Sequence changes in a minibinder against a bacterial DUF2442 domain-containing protein

The target is a bacterial DUF2442 domain-containing protein with the sequence: MVTGTKQRIEKMKVKRYKIQHSIDEYTFPKEAYIHDVTFDEKYMHVELTDERVISIPLMWIPTLYNAPGENRRKFEISQDRRMIIWDPEKSGINDEINVVDYLGPTRADAETGSVVYTPYAAGKQVAEAKTKKKKN

The starting minibinder is: SRPFSPEQLALIAELEAALERLRNSGSPRKQKLYGYVDESFQNTLAKYRAGRIVAESFRDFLKRRLERIAKA

In silico complex, binder last:
Amino acid sequence: MVTGTKQRIEKMKVKRYKIQHSIDEYTFPKEAYIHDVTFDEKYMHVELTDERVISIPLMWIPTLYNAPGENRRKFEISQDRRMIIWDPEKSGINDEINVVDYLGPTRADAETGSVVYTPYAAGKQVAEAKTKKKKN
Amino acid sequence: SRPFSPEQLALIAELEAALERLRNSGSPRKQKLYGYVDESFQNTLAKYRAGRIVAESFRDFLKRRLERIAKA
Repeated sequence: MVTGTKQRIEKMKVKRYKIQHSIDEYTFPKEAYIHDVTFDEKYMHVELTDERVISIPLMWIPTLYNAPGENRRKFEISQDRRMIIWDPEKSGINDEINVVDYLGPTRADAETGSVVYTPYAAGKQVAEAKTKKKKN
Repeated sequence: SRPFSPEQLALIAELEAALERLRNSGSPRKQKLYGYVDESFQNTLAKYRAGRIVAESFRDFLKRRLERIAKA
């Protein structure tokens, strides 16, 4: 309803807002490549080349959680810098971690290619009517 | 559990065949490699079936294991 008394200011008010910063002043994520990996007693900290740090609880990864701390540090970073790899003969750890799997729910990957993010997706009001159905 | 794509099925079959050749080799080094690769394959397969890793990661894992075996 945009008629009636709204005419008093309905169109003039629209142009009062100033954007504080242009989009060019923001930095957005790049592809995830590993720069460095460090550990403390609770977390594996994966530093990416775009300066993000992802802290992954060790208890999430039983092969690491159950290993001595010095053995966790016996990793290699893959040539394409996407994976952290442990050599079981050197470390006793037979596992590898692709950092993309720990970047959060940026996608349920293969089956859907999309993720429905219901609570605040409603603020965009693209899927308000679809919040009663969930898709992967 | 997720269905496998045709590409995934092909890579899995290729890896299983390569693992069988390692297991049947007379080389102690290759039989040790079999043990490590098979263990990691089963663990990663379980993660993929449970929806815990993305298809790209699973495919890259399969290809890297095949490359590791080819260098053995």

All structures and effects on binding described here are computed, and none has been measured.

The first mutant, S27D/R52Q/R65K, improves predicted binding. Binder residue 27 has no stable contact either way, and Lys65 keeps the salt bridge that arginine made to target Glu96. Gln52 grazes target Arg107 as well as Asp101, and the binder shifts. Removing a positive charge near Arg107 may help, though the substitutions cannot be separated. This becomes the parent sequence.

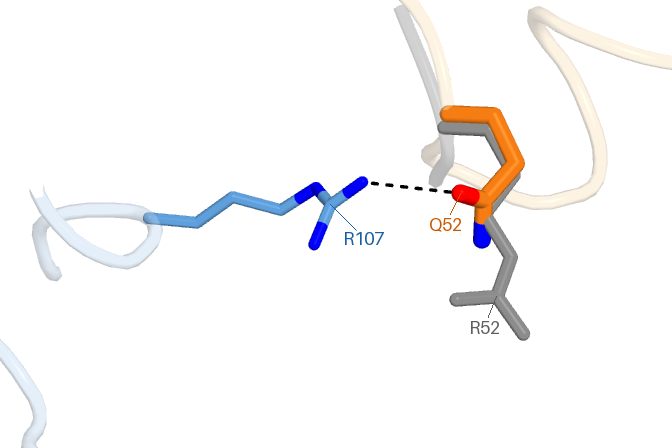
R52Q near target Arg107, with the old side chain in gray, the new one in orange and target residues in blue. Each close-up shows one of several predicted models, with close polar atoms joined by dashes; the text follows the consensus of the predictions, so the two can differ.

With Q52R/V54S, predicted binding is reduced. The restored arginine no longer reaches target Arg107, while Ser54 retains the backbone hydrogen bond to target Asp101. As the binder moves, its Ser57 gains a hydrogen bond to target Asn98 and its Glu39 loses one to Asn94. Either substitution could be responsible.

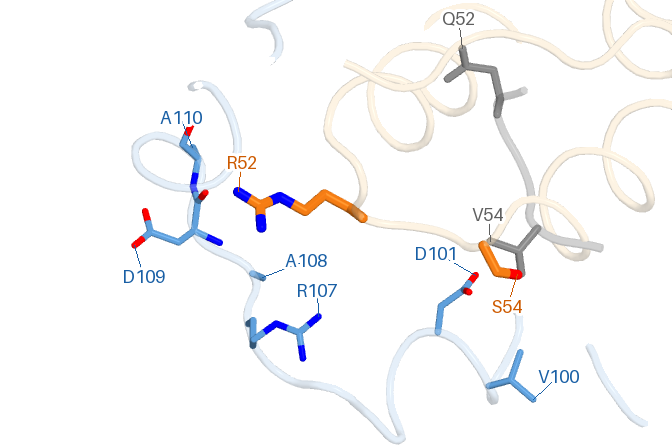
V54S and Q52R beside target Val100, Asp101 and the stretch from Arg107 to Ala110.

G51Y/F61S leaves predicted binding essentially unchanged. Tyr51 keeps glycine's backbone hydrogen bond to target Arg107 and adds side-chain contact with Arg107 and Ala110. On the binder's third helix, Ser61 hydrogen-bonds to target Glu96, where phenylalanine had packed. A gain may be offsetting a loss, and the pair is not kept.

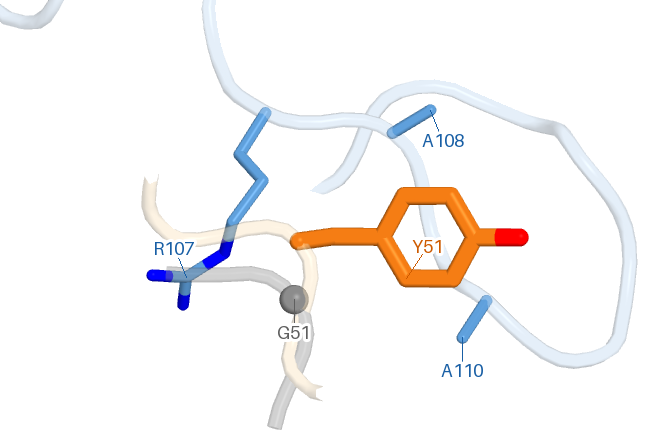
G51Y with target Arg107, Ala108 and Ala110.

S40N/V54D/K71R is predicted to be severely damaging. Binder position 40 remains in marginal contact and position 71 in no lasting contact. Asp54, however, puts a carboxylate beside that of target Asp101, and the backbone hydrogen bond between the two positions disappears. Repulsion at this loop anchor is the likeliest cause.

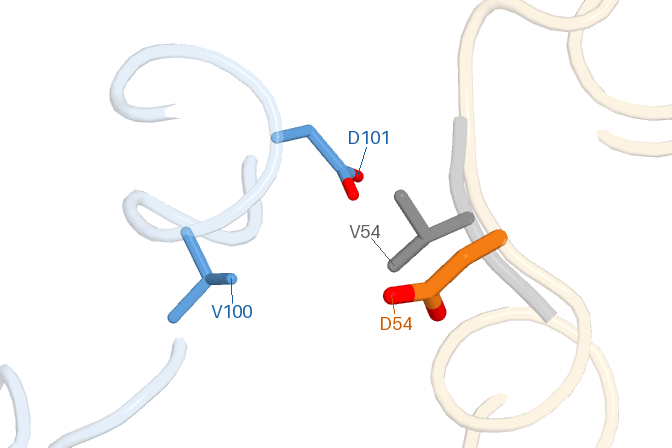
V54D next to target Val100 and Asp101.

The mutant Q52N/F61V is predicted to be tolerated. Asn52 turns a glancing contact with target Arg107 into a hydrogen bond, and Val61 lies against target Met83 and Glu96. The shifted binder also links its Ser40 to Glu96 and its Glu56 to target Arg82. These extra contacts bring no clear benefit, so the parent sequence stays.

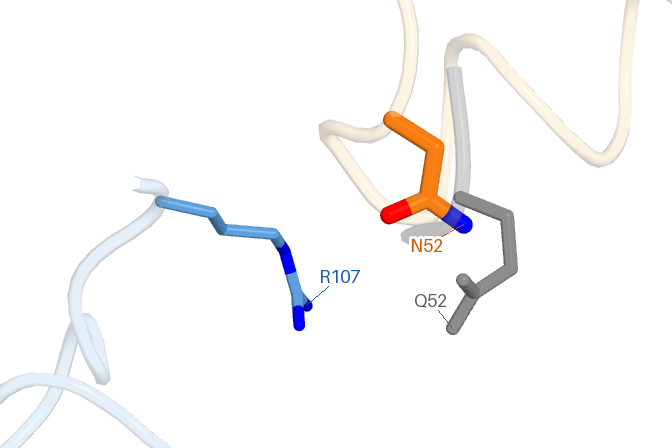
Q52N with target Arg107.

Predicted binding improves with G51Y/R64Y. Tyr51 only brushes target Arg107 here, without the backbone hydrogen bond. Tyr64 gives up arginine's salt bridge to target Asp80 but spreads over Met83, Ile85 and Glu96, a partly hydrophobic strand surface that should suit a ring. The binder resettles, with its Glu56 and Asp60 both pairing with target Arg82 and its Tyr36 hydrogen-bonding to target Glu89. R64Y is the plausible driver, although it is not tested alone. Both substitutions enter the parent sequence.

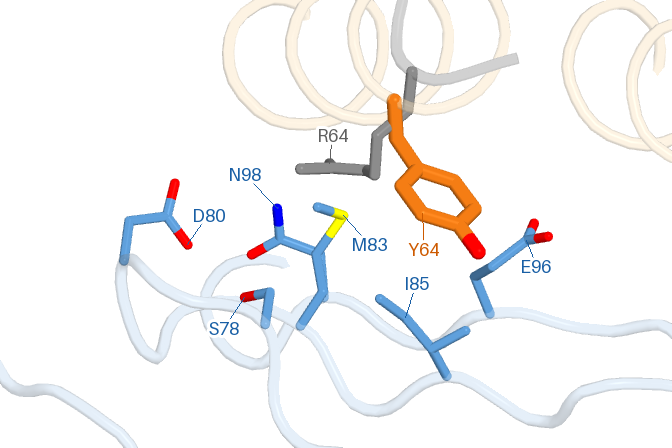
R64Y among target Asp80, Met83, Ile85, Glu96 and Asn98.

A13E/A50N/V54T reduces predicted binding. Binder positions 13 and 50 have no persistent target contact before or after, and Thr54 preserves the backbone hydrogen bond to target Asp101. Binder Ser57 even gains a hydrogen bond to target Asn98, so the contacts do not explain the decline.

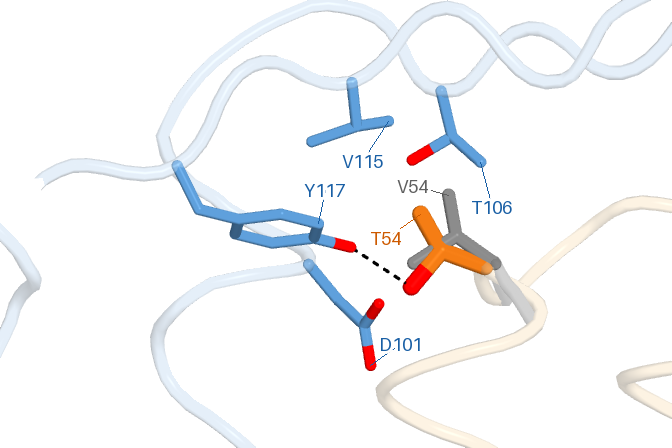
V54T, with the old binder overlaid on the new pose, near target Asp101, Thr106, Val115 and Tyr117.

Y36S/E39S, on the binder's second helix, is predicted to be damaging. Tyr36 had covered target Pro88, Glu89 and Asn94 and hydrogen-bonded to Glu89, whereas serine keeps only the backbone bond to Asn94. Ser39 also loses glutamate's hydrogen bond to Asn94. The two small side chains probably leave this part of the target poorly engaged.

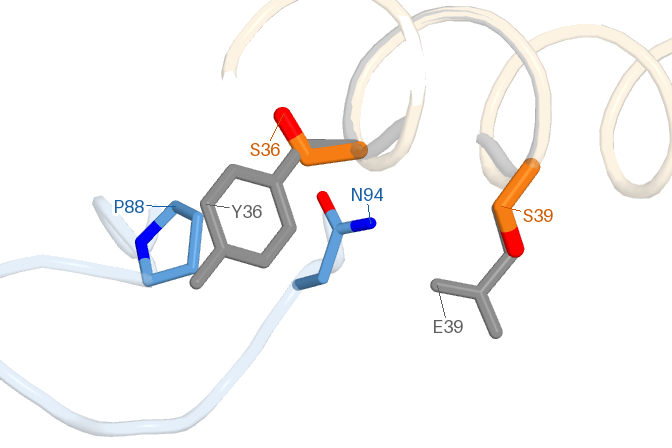
Y36S and E39S, with the old binder overlaid on the new pose, facing target Pro88 and Asn94.

For S40N/A50N, predicted binding is about the same, and the parent sequence is retained. Asn40 maintains serine's hydrogen bond to target Glu96 and adds contact with Asn94, while Asn50 remains out of contact. In the shifted pose binder Asp60 rests against target Arg82 and Met83, and binder Tyr36 loses its hydrogen bond to Glu89, which suggests that this bond is dispensable.

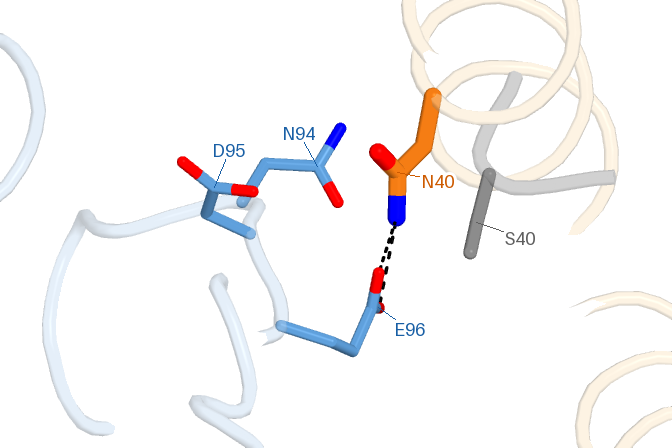
S40N with target Asn94, Asp95 and Glu96.

R49Q/V54T/F61S lowers predicted binding. Binder position 49 does not engage the target, and Thr54 adds a second hydrogen bond to target Asp101. In the current parent sequence, though, Phe61 contacts target Met83, Glu96, Ile97 and Asn98, and serine replaces all that with a hydrogen bond to Glu96. The ring may matter more now than when F61S was tolerated, although V54T could also contribute.

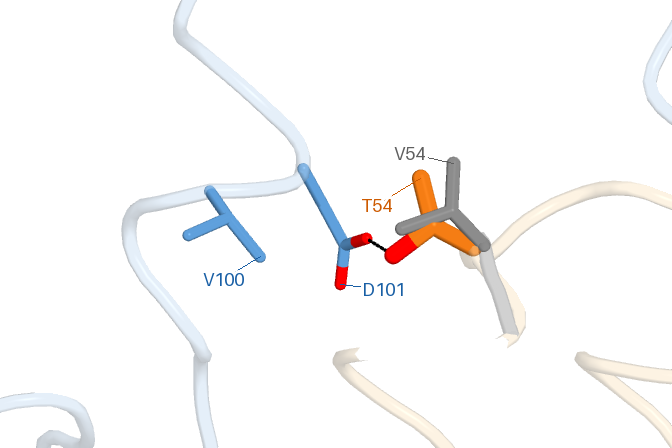
V54T, with the old binder overlaid on the new pose, beside target Val100 and Asp101.

Predicted binding is also reduced by A13E/F61S/Y64R. Glu13 makes no stable contact, and Ser61 again trades broad packing for a hydrogen bond to target Glu96. Arg64 still lies on target Met83 and Ile85 and forms a salt bridge to Glu96, but the binder shifts and its Asp60 lets go of target Arg82 and Asn98. The two rings may help hold the third helix where Asp60 can make those bonds.

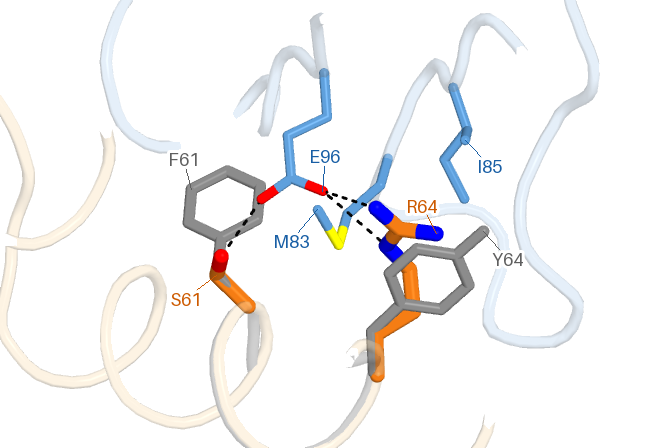
Y64R and F61S, with the old binder overlaid on the new pose, over target Met83, Ile85 and Glu96.

E39Y/D60V sharply reduces predicted binding. Tyr39 leans on target Asn94 instead of hydrogen-bonding to it. Val60 touches target Met83 but can supply neither aspartate's salt bridge to Arg82 nor its hydrogen bond to Asn98. Those bonds appear to be worth more than relief from the like charge of nearby target Asp80, though E39Y may share the cost.

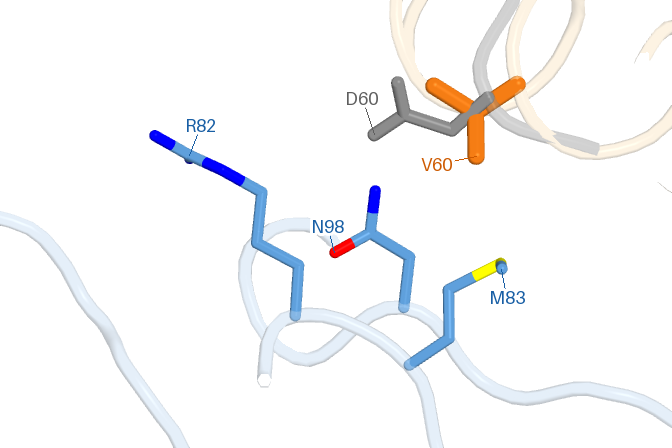
D60V with target Arg82, Met83 and Asn98.

The mutant Q52R/S57K/D60W is predicted to be highly damaging. Arg52 only skims target Tyr117. Lys57 reaches target Val100 but loses serine's contacts with Asn98 and Asp101, and it brings a positive charge close to Arg82. Trp60 hardly meets target Met83 and makes neither of aspartate's bonds. The displaced binder also loses the Val54 backbone bond to target Asp101 and the Glu56 salt bridge to target Arg82, so both bulk and charge seem ill suited here.

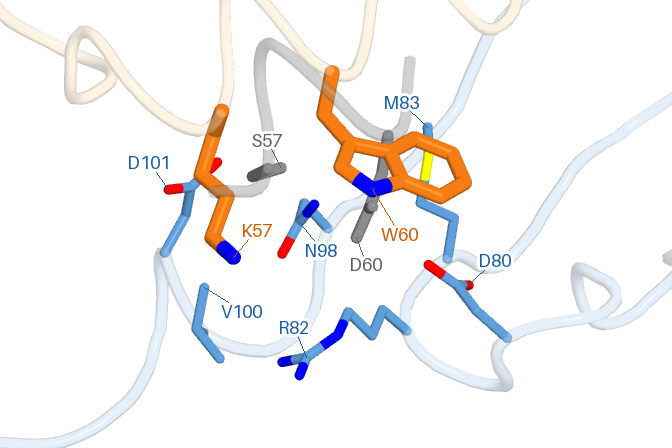
S57K and D60W among target Asp80, Arg82, Met83, Asn98, Val100 and Asp101.

With Y36L/K47Q, predicted binding falls. Leu36 keeps contact with target Pro88 and the backbone bond to Asn94, but no longer reaches Glu89. Neutral Gln47 abandons lysine's salt bridge to target Asp95. Either loss could matter, and a new contact between binder Arg68 and Pro88 does not compensate.

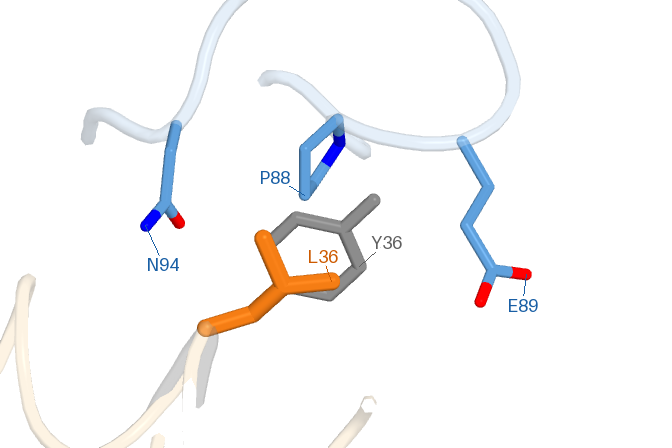
Y36L with target Pro88, Glu89 and Asn94.

S1D/F61L/R68L is predicted to be damaging. Binder position 1 loses a faint contact with target Glu111, and position 68 loses similarly faint ones with Asp87, Pro88 and Asn94. Leu61 still meets target Met83 and Glu96 but misses Ile97 and Asn98, and the binder shifts. The smaller footprint at 61 is a possible cause, although valine was tolerated there in an earlier parent sequence.

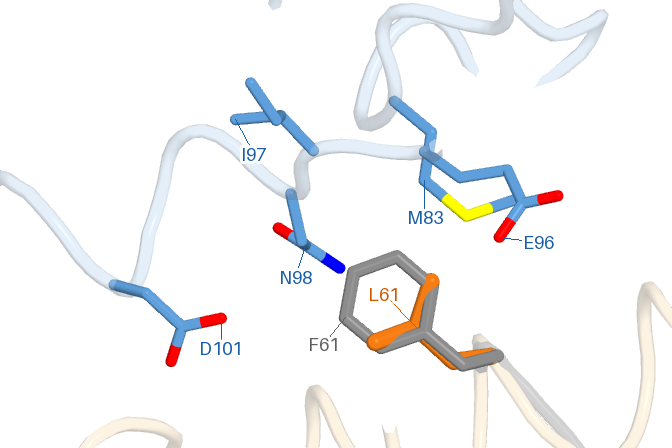
F61L with target Met83, Glu96, Ile97, Asn98 and Asp101.

Y36D/T44A reduces predicted binding. Binder position 44 has no lasting contact in either form. Asp36 retains contact with target Pro88 and the backbone bond to Asn94 but loses Glu89, and binder Lys32 loses its salt bridge to that same glutamate. An acidic side chain is probably unwelcome beside this acidic target residue.

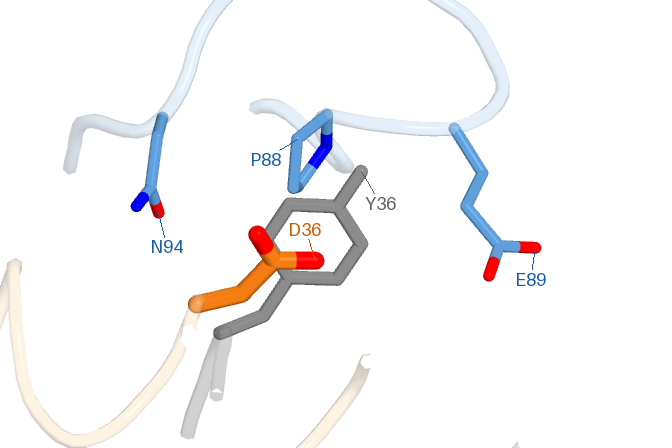
Y36D with target Pro88, Glu89 and Asn94.

Predicted binding drops steeply with S57E/D60W. Glu57 forms a salt bridge to target Arg82, hydrogen-bonds to Asn98 and touches Val100, but gives up serine's bond to Asp101. Trp60 merely lies against Arg82, and binder Glu56 loses its salt bridge there as the pose changes. An acid at 57 apparently cannot stand in for Asp60, at least beside a bulky tryptophan.

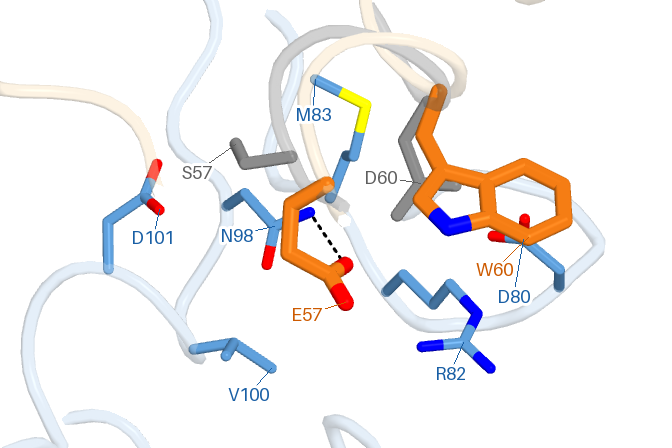
S57E and D60W, with the old binder overlaid on the new pose, near target Asp80, Arg82, Met83, Asn98, Val100 and Asp101.

Y36I/V54R is predicted to be advantageous. Ile36 lacks tyrosine's hydrogen bond to target Glu89 but contacts both Pro88 and Glu89, which serine, leucine and aspartate did not, and it keeps the backbone bond to Asn94. Arg54 holds the backbone bond to target Asp101 while laying its long side chain along Val100 and Thr106, and binder Tyr51 gains a backbone hydrogen bond to Thr106. The added contact around this loop probably helps, though neither substitution is tested alone. Both are kept.

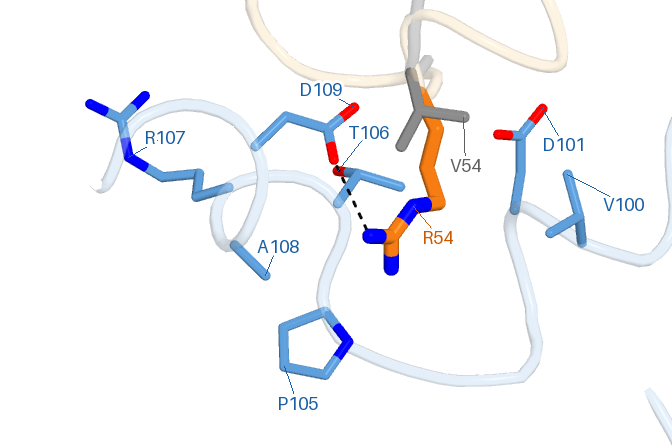
V54R with target Val100, Asp101 and the stretch from Pro105 to Asp109.

This mutant is the best of the run, with a confidently modelled interface and much better predicted binding than the starting design. It carries S27D/Y36I/G51Y/R52Q/V54R/R64Y/R65K, and its sequence is: SRPFSPEQLALIAELEAALERLRNSGDPRKQKLYGIVDESFQNTLAKYRAYQIRAESFRDFLKYKLERIAKA

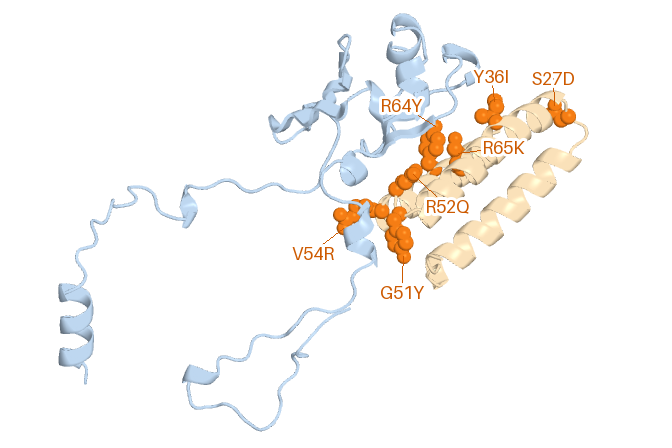
The final complex, with the target in pale blue, the binder in pale orange and the side chains that differ from the start as orange spheres.

Against this target, the predictions favor a third helix that combines short polar side chains with aromatic packing. Binder Glu56 and Asp60 pair with target Arg82, Asp60 also bonds to Asn98, and the small Ser57 bonds to Asp101. Every mutant that replaces Asp60 has far poorer predicted binding, although each carries other substitutions too. Further along, the favored arrangement has binder Phe61 on target Glu96, Tyr64 on Met83 and Ile85, and Lys65 providing a positive partner for Glu96.

On the second helix, the models prefer a residue at 36 that covers both target Pro88 and Glu89, as isoleucine and tyrosine do, with binder Lys32 and Lys47 pairing with target Glu89 and Asp95. In the following loop they favor Tyr51 against target Arg107, a neutral residue at 52, and arginine at 54, reaching target Val100 and Thr106 while its backbone bonds to Asp101.

The predictions argue against an acid at binder position 36 or 54, serine or threonine at 54, long charged side chains at 57, hydrophobic replacements at 60, and removing the ring at 61 once Tyr64 is present. Extra hydrogen bonds do not reliably improve predicted binding, and added contact seems most useful when the bonds to target Arg82 and Asp101 stay intact.